# Side-chain replacements in a nanobody against an aldehyde-activating protein

The target, an aldehyde-activating protein from Pseudomonadota: MNVTGGCLCKAVRFEIAAAPITARTCWCRLCQYVGAGSATVNVVFPKSAAKVTGSSAVYRCIADSGAHMNRSFCATCGTHLFSEAEERPHLLIVRAGTLDDPEIGKPEMTIWTKTAPSWACFDPALPQHEGPAPPAK

The starting binder, a nanobody of 118 residues: EVQLQASGGGLVQPGGSLRLSCAASGINISRGIMSWYRQAPGKQREVVATIYNTGFIAYQDSVEGRFTISRDMAKNTVYLQMNSLKPEDTAVYFCNADDPKDDFGLYWGQGTQVTVSS

Here is the predicted structure of the unmutated complex.
């Protein structure tokens, strides 16, 4: 499977030679800053399957989970593209909105619903979690 | 509790082979992303090989063709077959497990020393 995408102005492009591992809609406050009043849909891929062309800017921060996150975005057009936890260098998280085919990013669950605003709408067919995703049984 | 027990390290001559084992308990390796990392003296820990829960396998460029990661689901064990060993492969090797659907599902084993010298 070959997944493609990039930023709005196309200065940063990517190809990923793997299917997504998982995808989630996240309503944590940090994701709301990225989502411009909404959640983000975060699609997880094997890092080694990804080839990125062009240079992105990086914002380093600590996620609510305590992870050391590198959040990549296009300095030219502002599109937020990736995040990577330093603790999980084998994973690349891609914002579903950067996918050329956004259907690839269909989320499997909604997380951090506790911090969603009262007007947020959630897909009722998907599992919902007030905080981070719990261990599978 | 999750435990990862790495073993199989040792002293070997250049060109030799070793097989590392990582026995897991408290986690089903078929759901996890299993990796081998290594850390040489004075260097940062680096990923060497990963087998994803989807079956996708990735290697660091410097070991591709020489190292093979595999898993035995019945024994809940991950292996790293290391062939054509070089002095630059000298490091402590660590097993890592990651449940990518669990935000707190990242686990480390204790290291096993591999030394490649004549």
């Amino acid at each position: 499977m070959n997944v493609t995408g990039g930023c709005l102005c196309k200065a940063v492009r990517f190809e990923i030679a793997a299917a997504p591992i998982t995808a989630r809609t996240c309503w944590c406050r940090l994701c709301q800053y990225v989502g411009a009043g909404s959640a983000t849909v975060n699609v997880v891929f094997p890092k080694s399957a990804a080839k990125v062309t062009g240079s992105s800017a990086v914002y380093r921060c600590i996620a609510d989970s305590g992870a050391h996150m590198n959040r990549s975005f296009c300095a030219t057009c502002g599109t937020h593209l990736f995040s990577e936890a330093e603790e999980r260098p084998h994973l690349l998280i891609v914002r579903a909105g950067t996918l050329d085919d956004p259907e690839i990013g269909k989320p499997e669950m909604t997380i951090w619903t506790k911090t969603a605003p009262s007007w947020a709408c959630f897909d009722p067919a998907l599992p919902q979690h007030e905080g981070p995703a719990p261990p599978a049984k | 509790e999750v435990q990862l027990q790495a073993s199989g390290g040792g002293l070997v001559q250049p060109g030799g082979s070793l097989r590392l084992s990582c026995a897991a308990s408290g986690i089903n390796i078929s759901r996890g992303i299993m990796s081998w990392y290594r850390q040489a003296p004075g260097k940062q820990r680096e990923v060497v090989a990963t087998i994803y829960n989807t079956g996708f396998i990735a290697y660091q460029d410097s070991v591709e063709g020489r190292f093979t990661i595999s898993r035995d689901m019945a024994k809940n064990t991950v292996y790293l077959q290391m062939n054509s060993l070089k002095p630059e492969d000298t490091a402590v090797y660590f097993c890592n497990a990651d449940d990518p659907k669990d935000d707190f599902g990242l686990y480390w084993g204790q290291g096993t020393q591999v030394t490649v010298s004549s």

Where does the nanobody sit? It covers a patch of target strands and loops that includes Ile21, Pro46 and the stretch from Glu87 to His90, and it reaches the target's tail, from Pro132 to Lys137. All three of its binding loops, CDR1, CDR2 and CDR3, take part, along with its framework residue Tyr37. Residues are numbered sequentially along each chain, not by an antibody scheme.

Every structure and outcome here is a computed prediction, untested by experiment.

## Asp98 to Arg

The binder's Asp98, in CDR3, lies against the target's Arg88 and His90, with a salt bridge to the first and a hydrogen bond to the second. Does Asp98 to Arg make a better binder than the starting design?

No, it is predicted to be a far poorer one, and no reliable pose emerges. Reversing the charge probably turns the attraction to Arg88 into repulsion. The starting design remains the best design so far.

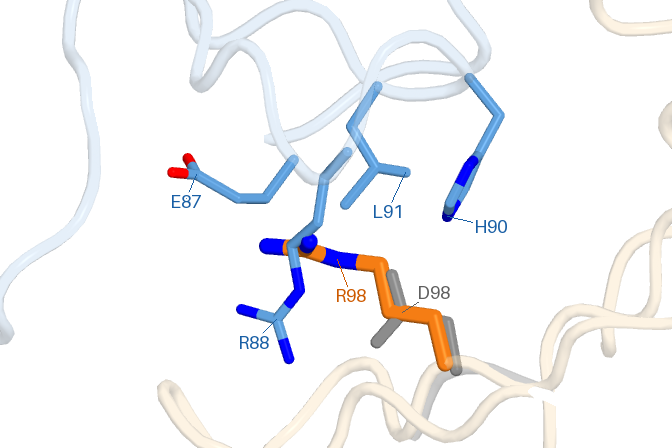
Asp98 to Arg, overlaid on the earlier pose, with the old side chain in gray, the new one in orange and the target's Glu87, Arg88, His90 and Leu91 in blue. The close-ups each come from a single predicted structure, whose polar contacts are dashed; the text goes by what most predictions agree on, which may be fewer bonds.

## Tyr52 to Leu

In CDR2, the binder's Tyr52 rests on the target's Ile21, Pro46 and His90 and hydrogen-bonds to the His90 backbone. Is Tyr52 to Leu harmful or helpful?

Very harmful, by the prediction. Leucine still touches Ile21 and Pro46 but loses His90, and the binder's Tyr37 picks up contacts there without rescuing the design. A shorter side chain with no polar tip apparently cannot do the whole job, so tyrosine stays.

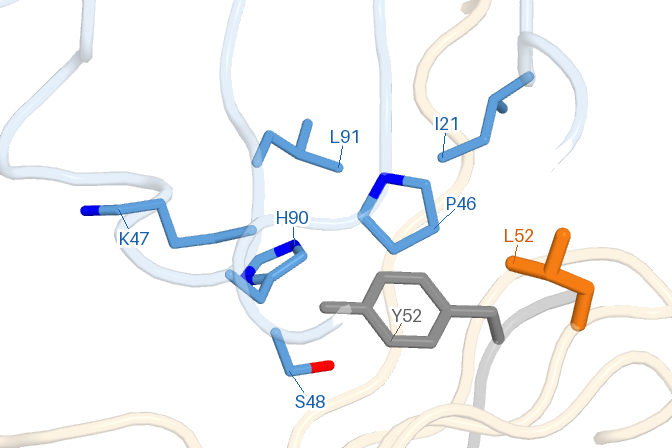
Tyr52 to Leu beside the target's Ile21, Pro46 and His90.

## Tyr52 to Met

Is Tyr52 to Met, at the same meeting point of the target's Ile21, Pro46 and His90, a gain or a loss?

It is computed to be a large loss, with no trustworthy placement of the binder. Methionine is long and flexible but has neither a flat ring nor a hydroxyl, which suggests that hydrophobic bulk alone is not enough. It is dropped.

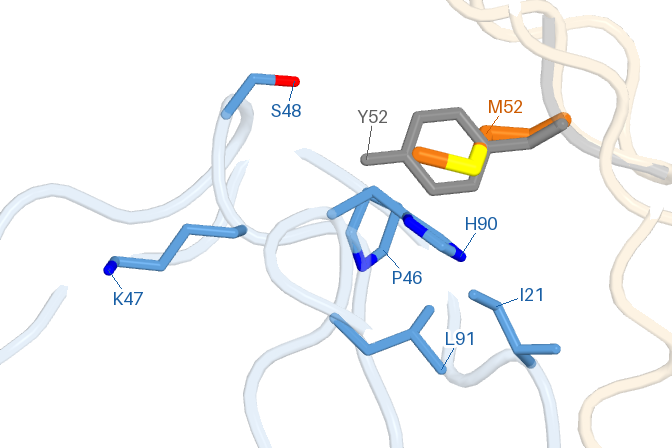
Tyr52 to Met among the target's Ile21, Pro46 and His90.

## Tyr52 to Leu, Asp98 to Pro and Asp102 to Glu

The binder's Tyr52 and Asp98 both hydrogen-bond to the target's His90, and Asp98 pairs with Arg88. Its Asp102, in CDR3, bonds to Arg88 through its backbone and touches the target's Pro134 and Pro135. Where do Tyr52 to Leu, Asp98 to Pro and Asp102 to Glu together stand against the best design so far?

Far behind it in predicted binding, and without a dependable pose. Leu52 is already costly alone, and proline cannot form the salt bridge, but the trial does not apportion the damage. None is kept.

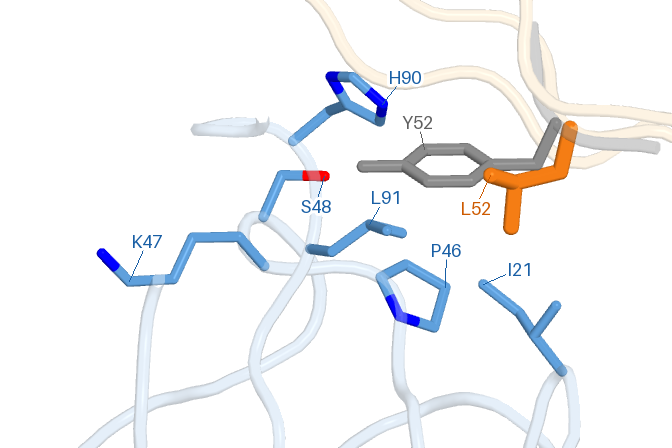
Tyr52 to Leu, overlaid on the earlier pose near the target's Ile21, Pro46 and His90.

## Tyr52 to Trp

Should Tyr52 to Trp, which sets a larger aromatic group where tyrosine meets the target's Ile21, Pro46 and His90, be avoided?

Yes, predicted binding drops steeply and the pose becomes uncertain. The double ring may be too wide, and its hydrogen-bond donor sits in a different place from tyrosine's.

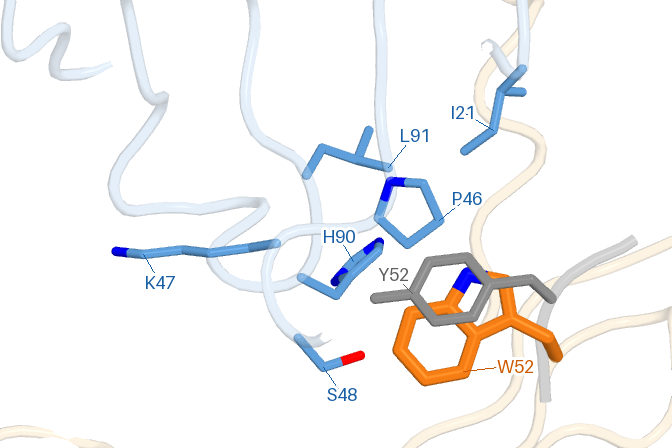
Tyr52 to Trp next to the target's Ile21, Pro46 and His90.

## Ala58 to Lys

The binder's Ala58, in CDR2, only grazes the target's Ser48. Does Ala58 to Lys leave binding better or worse?

Much worse, according to the model, which finds no convincing pose. So faint a starting contact explains little, though a long side chain may be hard to accommodate here. Alanine stays.

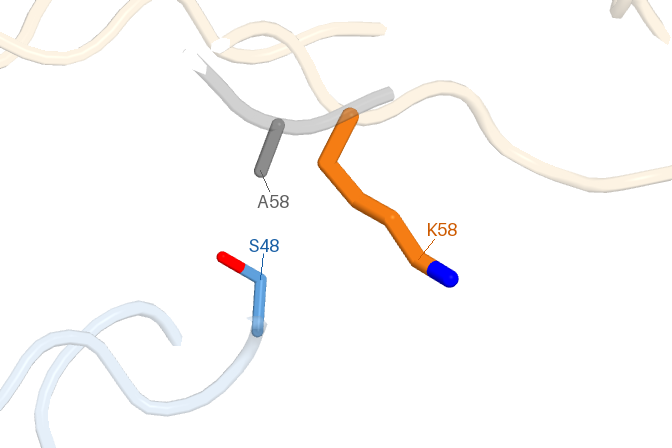
Ala58 to Lys near the target's Ser48.

## Pro100 to Phe, Lys101 to Asn and Phe104 to Tyr

In the binder's CDR3, Pro100 touches the target's Ile21, Lys101 touches Thr22 and forms a salt bridge with Glu108, and Phe104 rests on Pro132. Do Pro100 to Phe, Lys101 to Asn and Phe104 to Tyr make a better binder?

Yes, the predicted binding is better, and all three are carried forward. Phe100 spreads across the target's Thr22, Arg24, Val44, Arg88 and Leu91, with a backbone hydrogen bond to Arg24. Asn101 meets Pro135, while Tyr104 meets Ser65 and bonds to Arg88 through its backbone. The broader packing may outweigh the loss of two salt bridges, Lys101's and the one between the binder's Asp103 and the target's Arg24, but no single replacement can be credited.

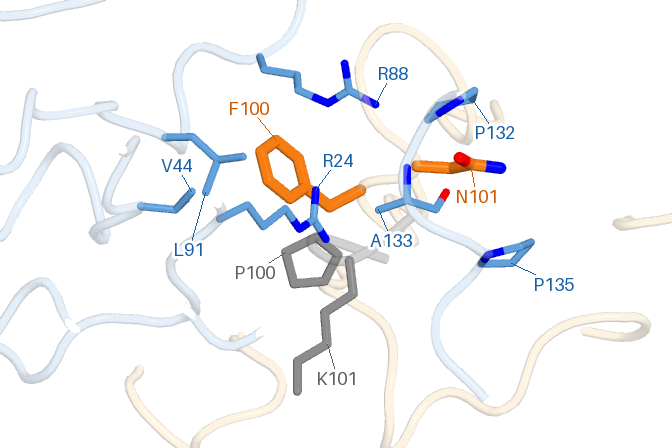
Pro100 to Phe and Lys101 to Asn with the target's Arg24, Val44, Arg88, Leu91 and Pro135.

## Tyr52 to Lys, Asp99 to Arg and Asp103 to Asn

The binder's Tyr52 still spans the target's Ile21, Pro46 and His90, while in CDR3 Asp99 touches the target's Pro135 and Asp103 its Ser65. Are Tyr52 to Lys, Asp99 to Arg and Asp103 to Asn harmful or helpful?

Strongly harmful in the prediction, leaving no credible pose. Losing tyrosine could be enough, and the shift toward positive charge may also sit badly near the target's arginines. The set is discarded.

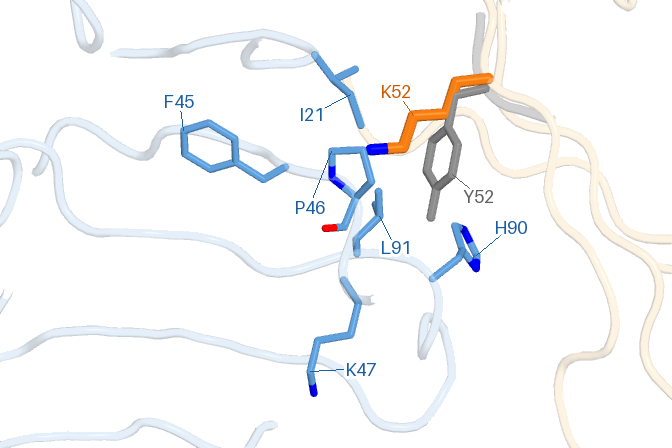
Tyr52 to Lys, overlaid on the earlier pose beside the target's Ile21, Pro46 and His90.

## Ile33 to Arg, Thr54 to Met and Gly105 to Thr

The binder's Ile33, in CDR1, brushes the target's Ile21, His90 and Leu91. Its Thr54, in CDR2, lies on Ile21, and its Gly105, in CDR3, just reaches Arg88. Are Ile33 to Arg, Thr54 to Met and Gly105 to Thr a gain or a loss?

A heavy predicted loss, with the binder's position unresolved. All three add bulk, and arginine brings a charge to a largely nonpolar spot, but the culprit is unknown. None is retained.

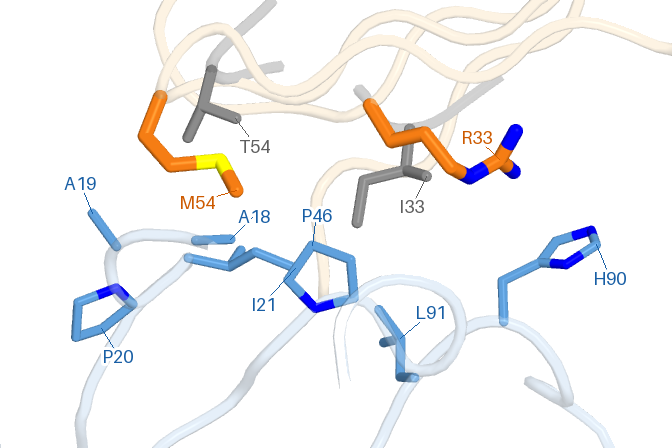
Thr54 to Met and Ile33 to Arg around the target's Ile21, Pro46, His90 and Leu91.

## Asn28 to Asp

The binder's Asn28, in CDR1, makes only glancing contact with the target's Lys137. Where does Asn28 to Asp stand against the best design so far?

About level in computed binding. Aspartate could in principle pair with the lysine, yet it holds no lasting contact, so the position seems too peripheral to matter. Asparagine stays.

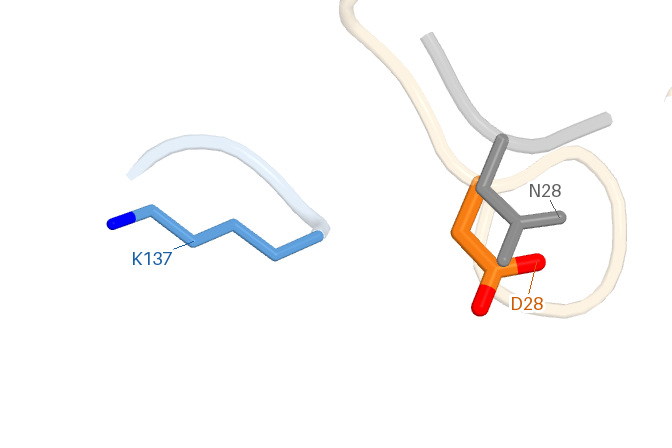
Asn28 to Asp near the target's Lys137.

## Arg31 to Gly

The binder's Arg31, in CDR1, lies along the target's Ala136 and Lys137 and hydrogen-bonds to the Lys137 backbone. Should Arg31 to Gly be avoided?

Yes, modelled binding drops. Glycine scarcely reaches Ala136 and loses Lys137 altogether. Arginine's length and polar tip probably help hold the target's tail, and it is retained.

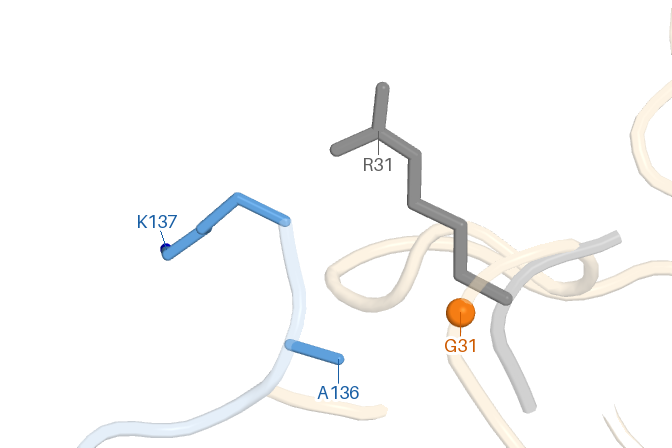
Arg31 to Gly beside the target's Ala136 and Lys137.

## Tyr52 to Phe

Tyr52 to Phe removes only the hydroxyl from the binder residue that packs against the target's Ile21, Pro46 and His90 and bonds to the His90 backbone. Is binding better or worse?

It is predicted to be worse, though the setback is smaller than with leucine, methionine or tryptophan in the starting design. The ring keeps all three packing partners, but the hydrogen bond is gone. Ring and hydroxyl both appear to contribute, so tyrosine stays.

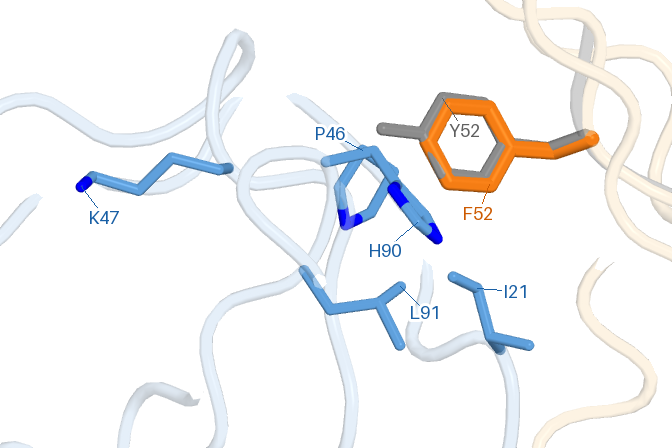
Tyr52 to Phe with the target's Ile21, Pro46 and His90.

## Ala58 to Leu

Does Ala58 to Leu, which enlarges the binder's side chain where it skims the target's Ser48, make a better binder?

No, a far poorer one in the model, with no settled pose. Since uncharged leucine fares as badly as lysine, size is a likelier problem than charge. It is not kept.

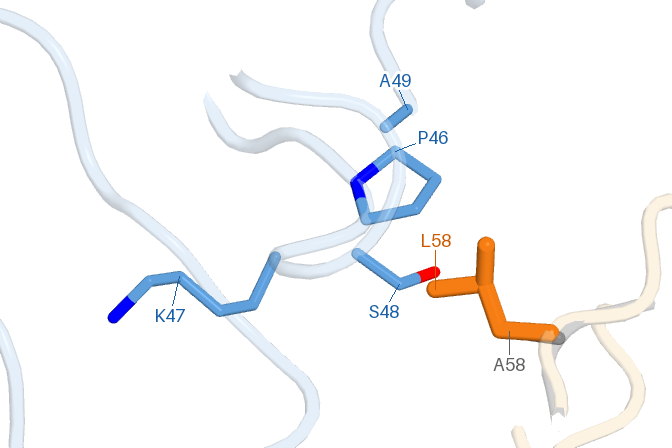
Ala58 to Leu, overlaid on the earlier pose near the target's Pro46, Lys47, Ser48 and Ala49.

## Asp103 to Pro

The binder's Asp103 now rests on the target's Ser65, without its original salt bridge. Is Asp103 to Pro harmful or helpful?

Helpful, the prediction says, and it joins the best design so far. Pro103 packs against the target's Pro132, and the loop rearranges. The binder's Asn101 gains a hydrogen bond to the target's Arg24 and a contact with Ala133, while its Phe100 leaves Arg24 and Val44 for Ile21. Proline may stiffen CDR3 in a useful shape while offering a nonpolar ring to the proline-rich tail.

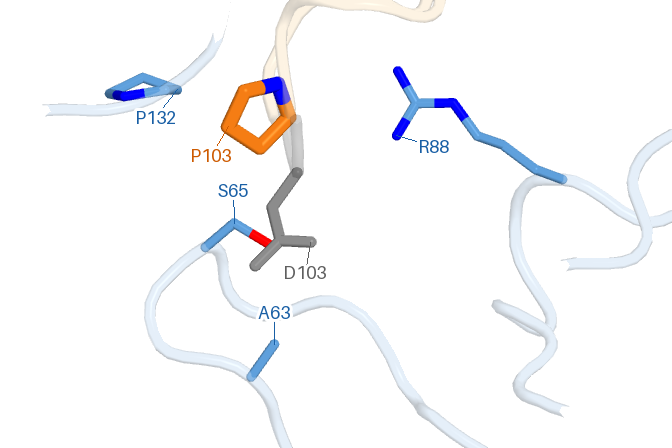
Asp103 to Pro among the target's Ala63, Ser65, Arg88 and Pro132.

## Asn28 to Asp, in the Pro103 design

In this design the binder's Asn28 has no persistent contact with the target. Is Asn28 to Asp a gain or a loss?

Neither, as predicted binding hardly moves. Aspartate finds no partner either, consistent with a position outside the working interface. Asparagine remains.

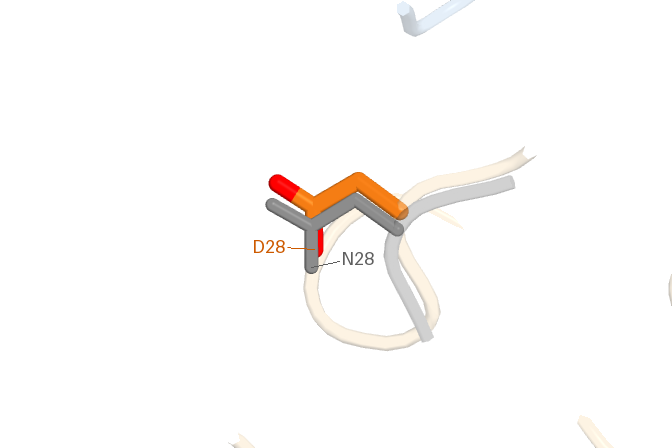
Asn28 to Asp, with no target residue close enough to be drawn.

## Ala58 to Arg

The binder's Ala58 still only skirts the target's Ser48. Where does Ala58 to Arg stand against the best design so far?

Far behind, as modelled, and it is set aside. Arginine does pack against Ser48, but the binder's Tyr37 loses the target's Pro89 and its Asn101 loses a hydrogen bond to the Pro134 backbone. A large side chain here may nudge the whole binder, so an added contact need not be a benefit.

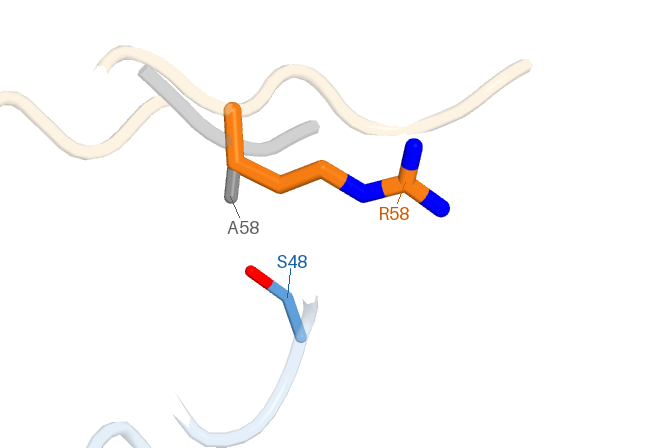
Ala58 to Arg next to the target's Ser48.

## Arg31 to Ile, Phe100 to Tyr and Pro103 to Asp

The binder's Arg31 holds the target's Ala136 and Lys137, its Phe100 covers Ile21 and Thr22, and its Pro103 meets Pro132. Should the combination of Arg31 to Ile, Phe100 to Tyr and Pro103 to Asp be avoided?

Yes, expected binding falls, and none is kept. Ile31 touches only Ala136, Asp103 returns to the target's Ser65, and the binder's Asn101 loses its bond to Arg24. Tyr100 lies across the target's Arg24, Val44, Arg88, Leu91 and Ile93. Giving up Arg31 and Pro103 could account for the decline, so tyrosine's own effect is unknown.

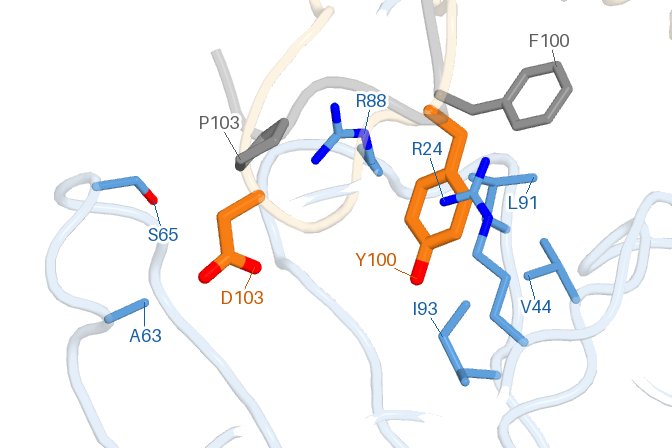
Phe100 to Tyr and Pro103 to Asp with the target's Arg24, Val44, Ser65, Arg88, Leu91 and Ile93.

## Ile33 to Val

The binder's Ile33 now lies against the target's His90. Does Ile33 to Val leave binding better or worse?

Better, by the prediction, and valine is adopted. It keeps the His90 contact, and the binder's Asn53 gains a hydrogen bond to the backbone of the target's Ile21, although Asn101 loses its bond to Pro134. Removing one carbon may let neighboring CDR2 settle closer.

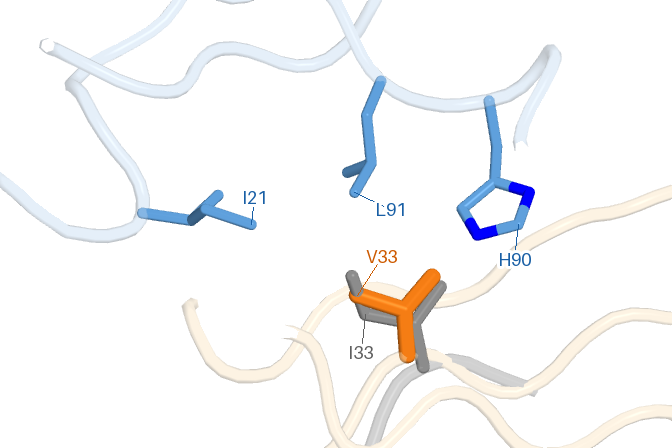
Ile33 to Val beside the target's Ile21, His90 and Leu91.

## What does this target want from a binder?

The best design overall carries Ile33 to Val, Pro100 to Phe, Lys101 to Asn, Asp103 to Pro and Phe104 to Tyr. It has a confidently modelled interface and is predicted to bind far better than the starting design.

Its sequence: EVQLQASGGGLVQPGGSLRLSCAASGINISRGVMSWYRQAPGKQREVVATIYNTGFIAYQDSVEGRFTISRDMAKNTVYLQMNSLKPEDTAVYFCNADDFNDPYGLYWGQGTQVTVSS

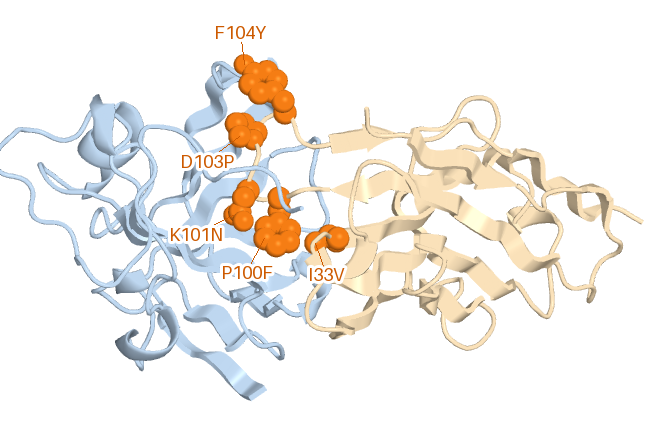
The whole final complex, with the target in pale blue, the binder in pale orange and the side chains that differ from the start as orange spheres.

The predictions favor a binder anchored around the target's Arg88 and His90. That means tyrosine at binder position 52, with its ring against the target's Ile21 and Pro46 and its hydroxyl bonded to the His90 backbone. It also means an acid at 98 facing Arg88, and a compact, nonpolar valine at 33 against His90. The binder's Tyr37 and Phe56 add packing on the target's Pro89 and Pro46, though neither is varied.

In CDR3, the predictions favor proline at 103 against the target's Pro132, together with Phe100, Asn101 and Tyr104, which are supported only as a group. Arginine at binder position 31 is preferred to glycine near the target's tail, while asparagine and aspartate serve about equally at 28.

They weigh against a positive charge at binder position 98, any of the tested substitutes for Tyr52, and bulky side chains in place of Ala58.